Mutating a minibinder against a VapC ribonuclease

The target was ribonuclease VapC from Verrucomicrobiales: MSFKILPDTSAWISFFRDATDETGLKLRKLIELEADIYLCGPIVTEVLQGIRHDKDYKKILKLFELPDYFVMDCEVYEYAAEIYRGCRAKGFTIRSTMDCLIAATAITQDAHLLHQDRDYESIARVFPLKIW

The starting design was a 66-residue minibinder: MRRRRLRRSRRARIYSRSHSPAAREARRQRLYALLLLFFDLLLALQRSGASEEEIERYRRFFFDLL

Predicted structure:
Amino acid sequence: MSFKILPDTSAWISFFRDATDETGLKLRKLIELEADIYLCGPIVTEVLQGIRHDKDYKKILKLFELPDYFVMDCEVYEYAAEIYRGCRAKGFTIRSTMDCLIAATAITQDAHLLHQDRDYESIARVFPLKIW
Amino acid sequence: MRRRRLRRSRRARIYSRSHSPAAREARRQRLYALLLLFFDLLLALQRSGASEEEIERYRRFFFDLL
Repeated sequence: MSFKILPDTSAWISFFRDATDETGLKLRKLIELEADIYLCGPIVTEVLQGIRHDKDYKKILKLFELPDYFVMDCEVYEYAAEIYRGCRAKGFTIRSTMDCLIAATAITQDAHLLHQDRDYESIARVFPLKIW
Repeated sequence: MRRRRLRRSRRARIYSRSHSPAAREARRQRLYALLLLFFDLLLALQRSGASEEEIERYRRFFFDLL
């Protein structure tokens, strides 16, 4: 039995760009331990859109074949809206719809989110988001 | 509500299905080993004070190996 891990966009960016960053170090350890690492659509889109060179883009596409993916459905889209609205009602304005989608995915799939963004901390105060 | 729960079984990918399970696992292990090597060498370069230009050359070299 192992925990499902969803490394968000910032964890992947840290891994490839700044190995001194704590979040990238955590991702490195999860890969070494063969943790049950997942991707989802919003994370893939955000990582890939930031790649400038076509050659690097193709290589990252190949690497992103390795993890399994959480597939989103209407339940996740509706829950993401609920997360945004529920956080706003508590005084937290989540700045990114993608963060709400990612959080909704992690909660509904019972995954732990590896992140480096204060908005996820705000979500976790209101909703049952598990942080790695 | 009668929603079907999502399973891990959504792993079925077109190109993944063209390989045996053993071959797929071997490729995964090889690529993960390369990623760990990449990260550890990147960390060593950063701690040694390498310039961003040197680090970018290393990234390009590594991606050529993939």

The site combined a nonpolar patch on the target (Phe15, Phe16, Leu25, Ile31, Leu63 and Leu66), a loop from Asp18 to Thr20, and charged residues including Arg28, Glu32, Glu34, Asp56 and Glu65. The binder laid its second helix across this surface, while its third approached target Asp56 and Lys59. All structures and outcomes here were computed, and none was measured in an assay.

Each mutant was compared with its parent, the best design up to that point. Mutations always refer to the binder.

Following p.Leu31Met and p.Leu42Tyr, the target was predicted to be bound far worse than by the parent. The two leucines, both in the second helix, had rested on target Leu66 and Ala19, respectively. The mutant could not be placed on the target with confidence, leaving no reliable contacts from which to apportion blame.

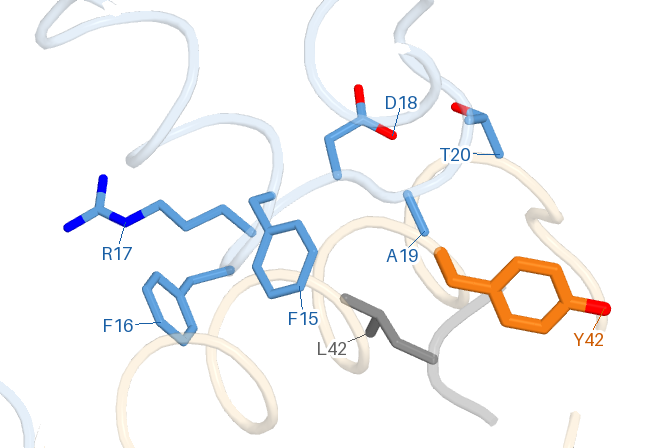
The p.Leu42Tyr mutation laid onto the parent's pose near target Phe15 to Thr20, with the old side chain gray, the new one orange and target residues blue. In every panel, a dashed line is a polar contact in that particular model; the description keeps to bonds found in a majority of the models.

In the p.Leu34Lys mutant, predicted recognition of the target was better. Neither side chain at this second-helix position made steady contact with the target, so the effect was presumably indirect, perhaps because lysine suits an exposed position. Elsewhere, binder Arg24 gained a hydrogen bond to the backbone of target Leu66. This mutant became the parent.

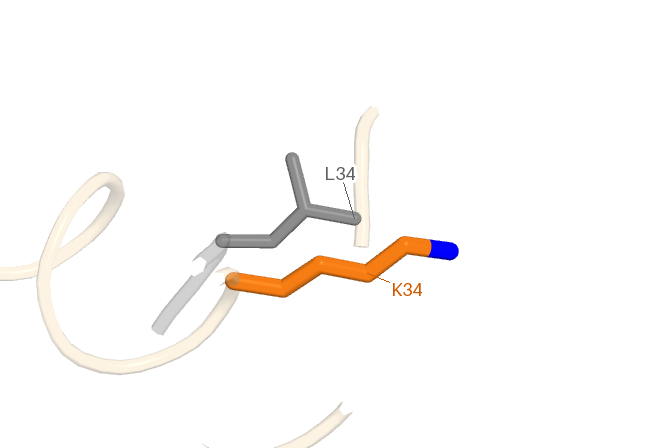
The p.Leu34Lys mutation, with no target residue near enough to be drawn.

As a result of p.Leu43Asn and p.Leu66Tyr, predicted affinity fell. Asn43 hydrogen-bonded to the backbone of target Ala19 but gave up the leucine's packing on target Thr20. At the binder's C terminus, Tyr66 leaned on target Lys59, whereas leucine had grazed target Phe16, Lys59 and Leu63. Either mutation could have been responsible.

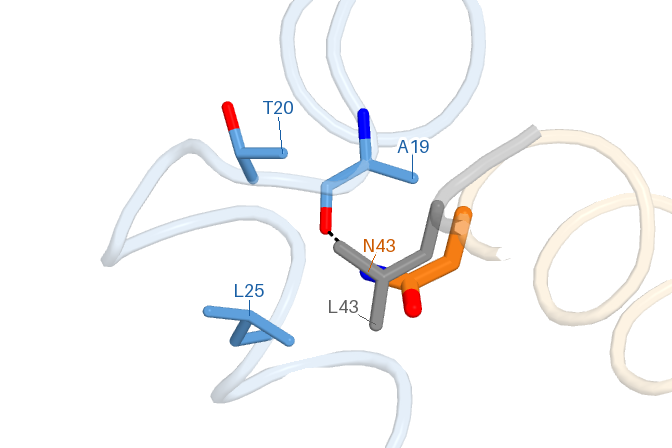
The p.Leu43Asn mutation with target Ala19, Thr20 and Leu25.

In terms of modelled binding, p.Phe39Leu with p.Arg60Tyr made the binder far inferior to the parent. Binder Phe39 had filled a space lined by target Phe15, Ala19, Gly24, Leu25 and Arg28, and leucine no longer reached Gly24 or Leu25. In the third helix, Tyr60 exchanged a salt bridge with target Asp56 for packing on target Lys55. An underfilled pocket was a plausible cause, although the mutations were not separated.

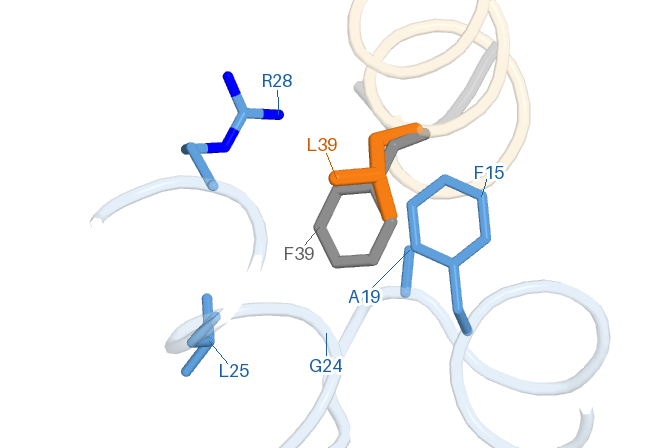
The p.Phe39Leu mutation with target Phe15, Ala19, Gly24, Leu25 and Arg28.

The affinity computed for p.Leu66Val marked a decline from the parent. The shorter valine only brushed target Leu63, losing the leucine's light contact with target Phe16 and Lys59. Such marginal contacts hardly explained the decline on their own.

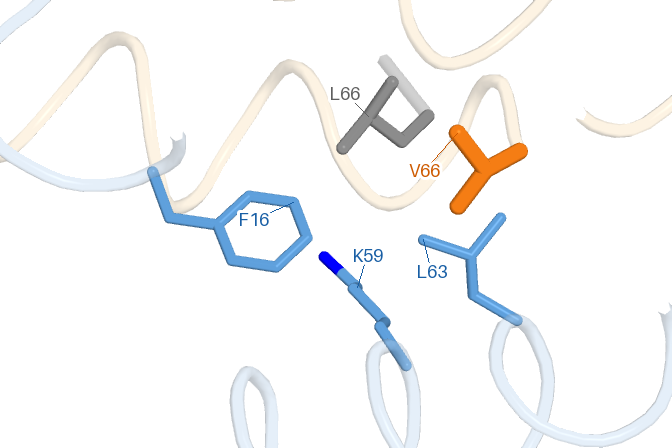
The p.Leu66Val mutation with target Phe16, Lys59 and Leu63.

The p.Leu31Met mutant was predicted to be about as good a binder as the parent. Methionine, similarly nonpolar, packed on target Leu63 and Leu66 just as leucine had. This cast suspicion on p.Leu42Tyr in the earlier pair. The parent was retained.

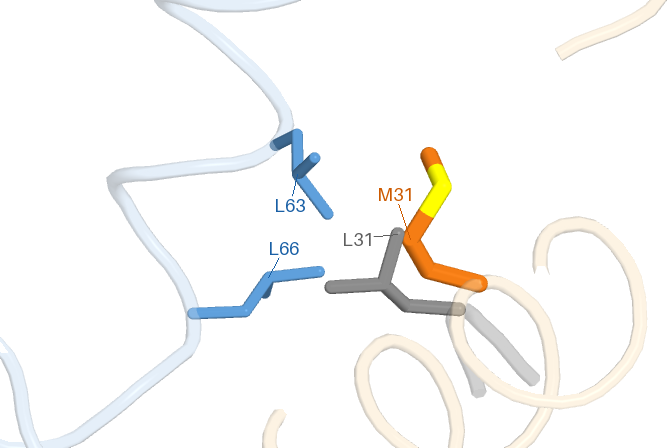
The p.Leu31Met mutation with target Leu63 and Leu66.

With p.Gln46Arg, the target was expected to be bound worse than by the parent. Late in the second helix, glutamine had hydrogen-bonded to target Asp18 and the backbone of target Ala19. Arginine formed a salt bridge with Asp18 and other backbone hydrogen bonds, but lost its hold on Ala19. The shorter, neutral amide apparently fitted this loop better.

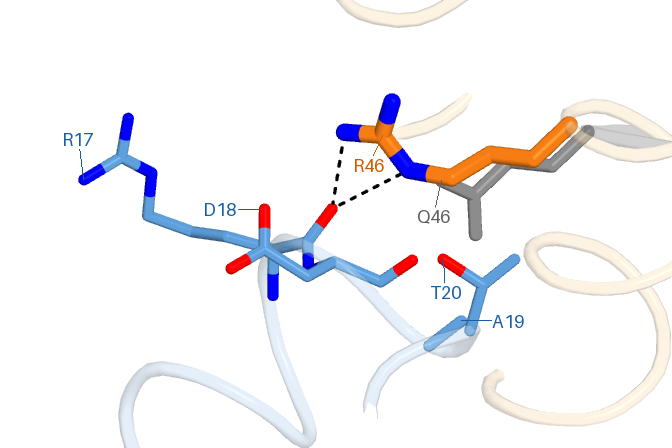
The p.Gln46Arg mutation with target Arg17, Asp18, Ala19 and Thr20.

In the mutant combining p.Leu31Met and p.Tyr32Arg, modelled recognition was better. Met31 preserved the packing on target Leu63 and Leu66. Tyr32 had touched only target Ile31, whereas arginine also lay along target Glu32 and Glu34, hydrogen-bonded to the backbone of Ile31 and Glu32, and formed a salt bridge with Glu34. Since p.Leu31Met alone had been neutral, the gain probably came from arginine complementing this acidic edge. Both mutations were carried into the new parent.

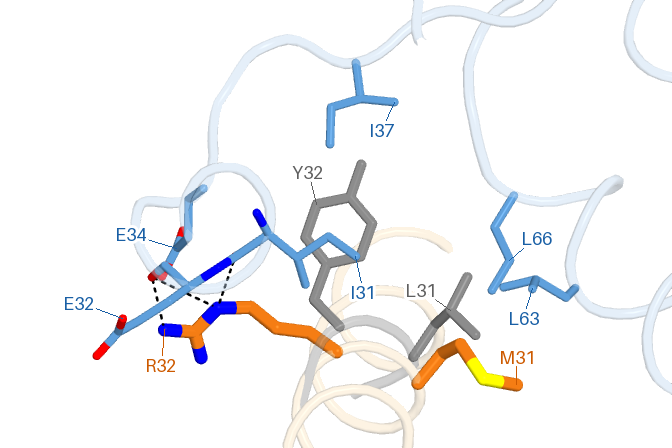
The p.Tyr32Arg and p.Leu31Met mutations with target Ile31, Glu32, Glu34, Leu63 and Leu66.

As a result of p.Leu43Gln and p.Phe63Leu, predicted affinity was neither gained nor lost. Gln43 traded packing on target Thr20 for a hydrogen bond to the backbone of target Ala19. In the third helix, leucine kept the phenylalanine's contact with target Phe16 and Asp56, though not with Lys59 or Ile60. Binder Arg32 also lost its salt bridge, suggesting that this bond was not its whole contribution. The parent was kept.

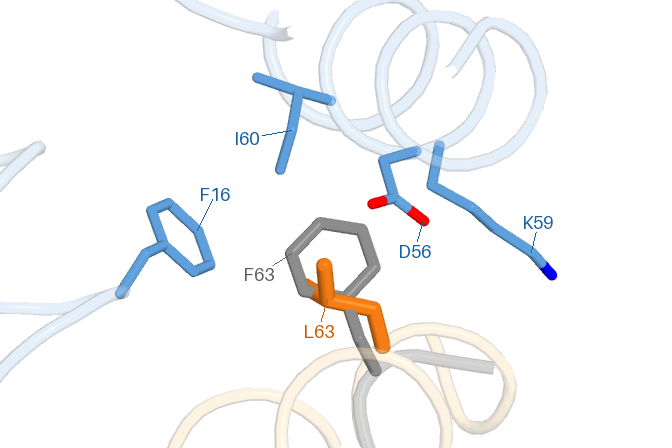
The p.Phe63Leu mutation with target Phe16, Asp56, Lys59 and Ile60.

For binding the target, p.Leu36Tyr made the design inferior to the parent in the predictions. Tyrosine packed on target Arg28, Ile31 and Glu32 as leucine had, and added a hydrogen bond to the Glu32 backbone. However, binder Arg32, a helical turn away, lost its hydrogen bond to target Ile31, so the ring may have crowded its neighbor.

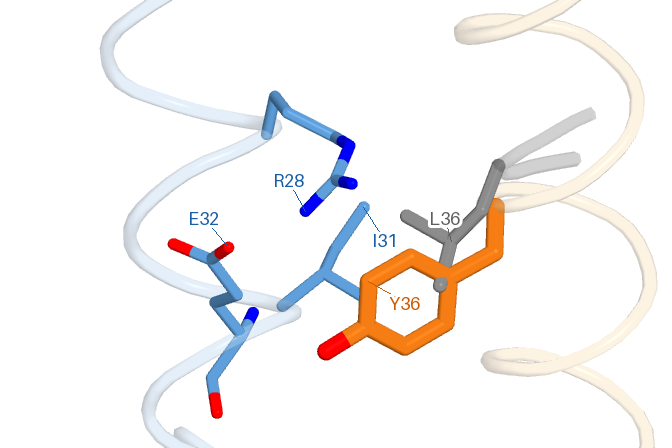
The p.Leu36Tyr mutation with target Arg28, Ile31 and Glu32.

The affinity computed for p.Asp40Tyr with p.Arg60Asn showed a steep decline from the parent. Tyr40 replaced a salt bridge to target Arg28 with packing on that residue and hydrogen bonds to it and target Glu32. Asn60 scarcely reached target Asp56, the arginine's salt-bridge partner. Both mutations removed a charge pair, and their shares of the decline could not be separated.

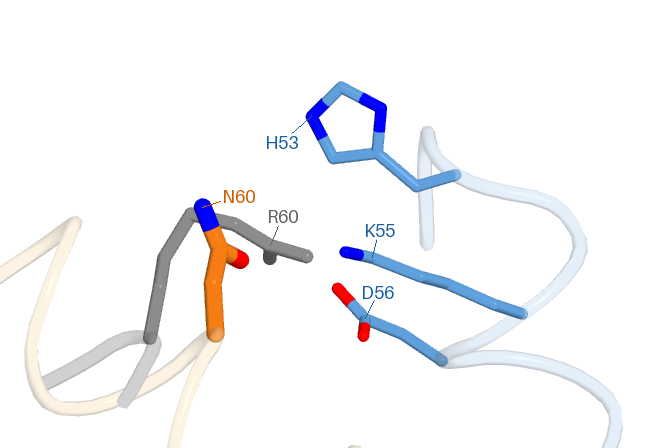
The p.Arg60Asn mutation with target His53, Lys55 and Asp56.

The p.Phe63Lys mutant was predicted to be a worse binder than the parent. Lysine still touched target Phe16 and paired with target Asp56, but it left target Lys59 and Ile60 and brought positive charge near target Arg17. Leucine had lost the same packing without evident harm, so the charge was the likelier problem.

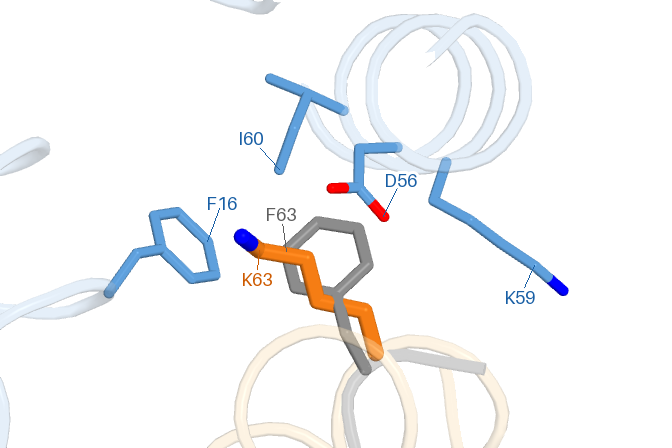
The p.Phe63Lys mutation with target Phe16, Asp56, Lys59 and Ile60.

Following p.Arg24His, the target was expected to be bound about as well as by the parent, which was retained. Early in the second helix, arginine had formed a salt bridge with target Asp68 and hydrogen bonds to the backbone of target Glu65 and Leu66. Histidine kept only the bond to Leu66 and packed against that residue, which apparently sufficed.

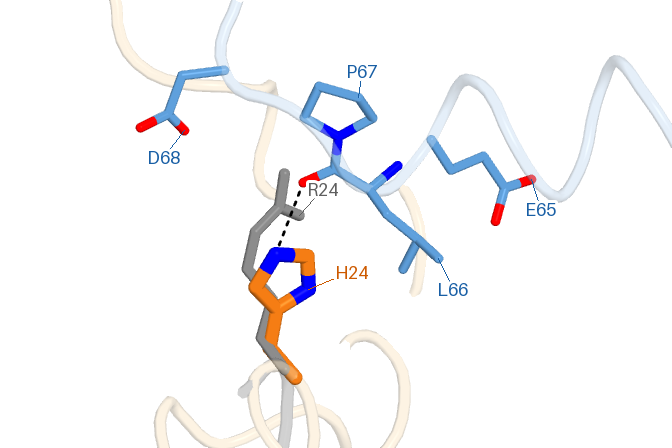
The p.Arg24His mutation with target Glu65, Leu66, Pro67 and Asp68.

In the mutant carrying p.Leu42Val and p.Arg60Lys, predicted recognition was intact. Valine stayed on target Ala19 but no longer reached target Arg17. Lysine made no steady contact, giving up target His53 and the salt bridge with target Asp56. That bridge thus seemed dispensable, shifting suspicion toward p.Phe39Leu and p.Asp40Tyr in the earlier pairs, although the positive charge at binder position 60 might still have mattered. The parent was unchanged.

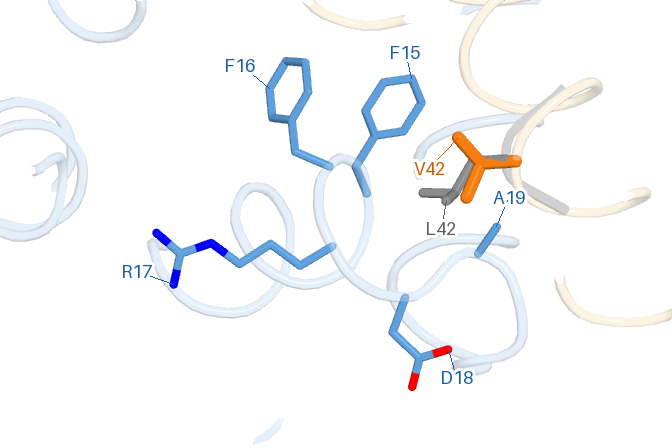
The p.Leu42Val mutation with target Phe15 to Ala19.

As a result of p.Arg32Gln and p.Leu36Phe, modelled affinity was reduced. Glutamine held on to target Ile31 but lost the arginine's contacts with target Glu32 and Glu34. Phenylalanine packed on the same target residues as leucine. The lost acidic contacts, the added bulk, or both could have accounted for the result.

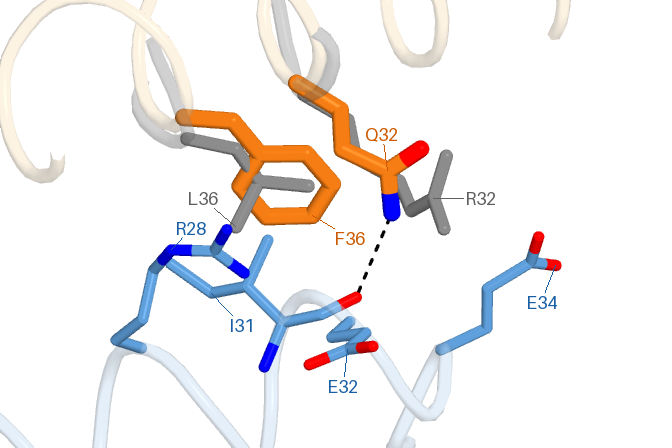
The p.Arg32Gln and p.Leu36Phe mutations with target Arg28, Ile31, Glu32 and Glu34.

In terms of predicted binding, p.Leu42Tyr alone made the design inferior to the parent. Tyrosine extended the leucine's packing on target Arg17 and Ala19 to Asp18 and hydrogen-bonded to the Arg17 backbone. Yet binder Arg24 and Arg28, further back along the helix, lost their hydrogen bonds to the target backbone. With valine tolerated here, the large ring may have shifted the helix.

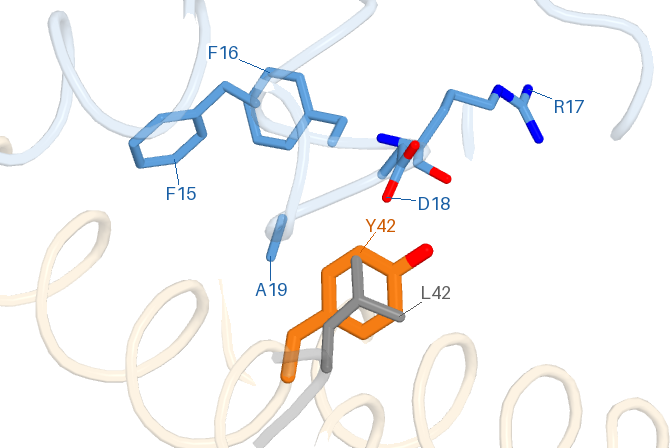
The p.Leu42Tyr mutation with target Phe15 to Ala19.

The affinity computed for p.Leu66Ala fell far below that of the parent. Leucine had skimmed target Phe16 and Lys59, and alanine skimmed only Lys59. These contacts did not explain so large an effect, but together with the valine result it suggested that the terminal leucine's bulk helped seat this end of the binder.

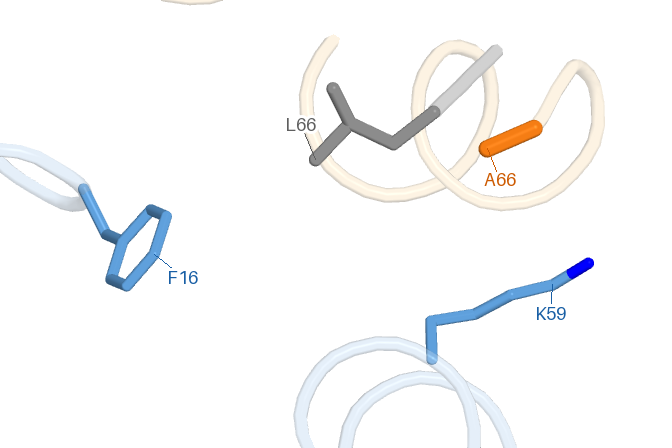
The p.Leu66Ala mutation with target Phe16 and Lys59.

The p.Phe38Leu mutant was a worse binder than the parent in the predictions. From the second helix, phenylalanine had packed on target Phe16, whereas leucine made no steady target contact. The aromatic ring was probably needed to span the gap.

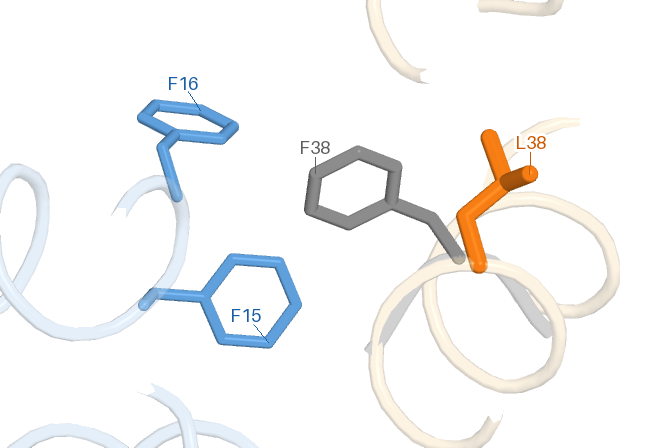
The p.Phe38Leu mutation with target Phe15 and Phe16.

The best design overall carried p.Leu31Met, p.Tyr32Arg and p.Leu34Lys. It had a confidently modelled interface and was predicted to bind far better than the starting design.

Its sequence was: MRRRRLRRSRRARIYSRSHSPAAREARRQRMRAKLLLFFDLLLALQRSGASEEEIERYRRFFFDLL

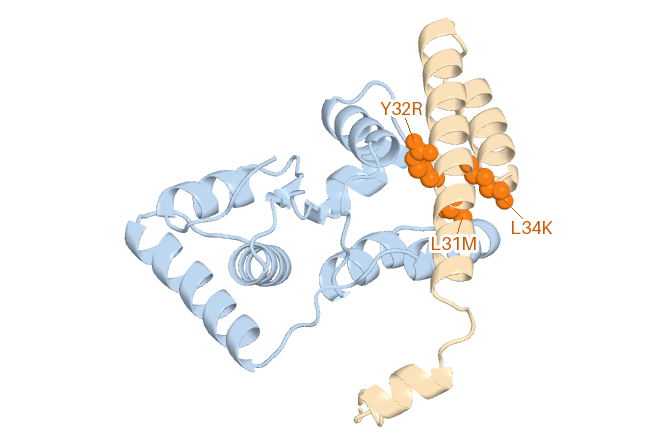
The final complex, with the target pale blue, the binder pale orange and side chains that differ from the start as orange spheres.

The predictions favored a nonpolar center on the binder: Phe38 against target Phe16, probably Phe39 beside target Gly24 and Leu25, leucine or methionine at 31, and phenylalanine or leucine at 63. Binder Leu35 also lay in this center but was never varied. Around it, they favored binder Arg32 at the target's acidic edge, Gln46 on the Asp18 loop, possibly Asp40 opposite target Arg28, and Lys34 away from the interface. Binder positions 24, 43 and 60 allowed some latitude. The changes to avoid were aromatic rings at binder positions 36 and 42, lysine at 63, arginine at 46, and shortening of Phe38 or the terminal leucine. For this target, a side chain of suitable size generally counted for more in the predictions than an added hydrogen bond or salt bridge.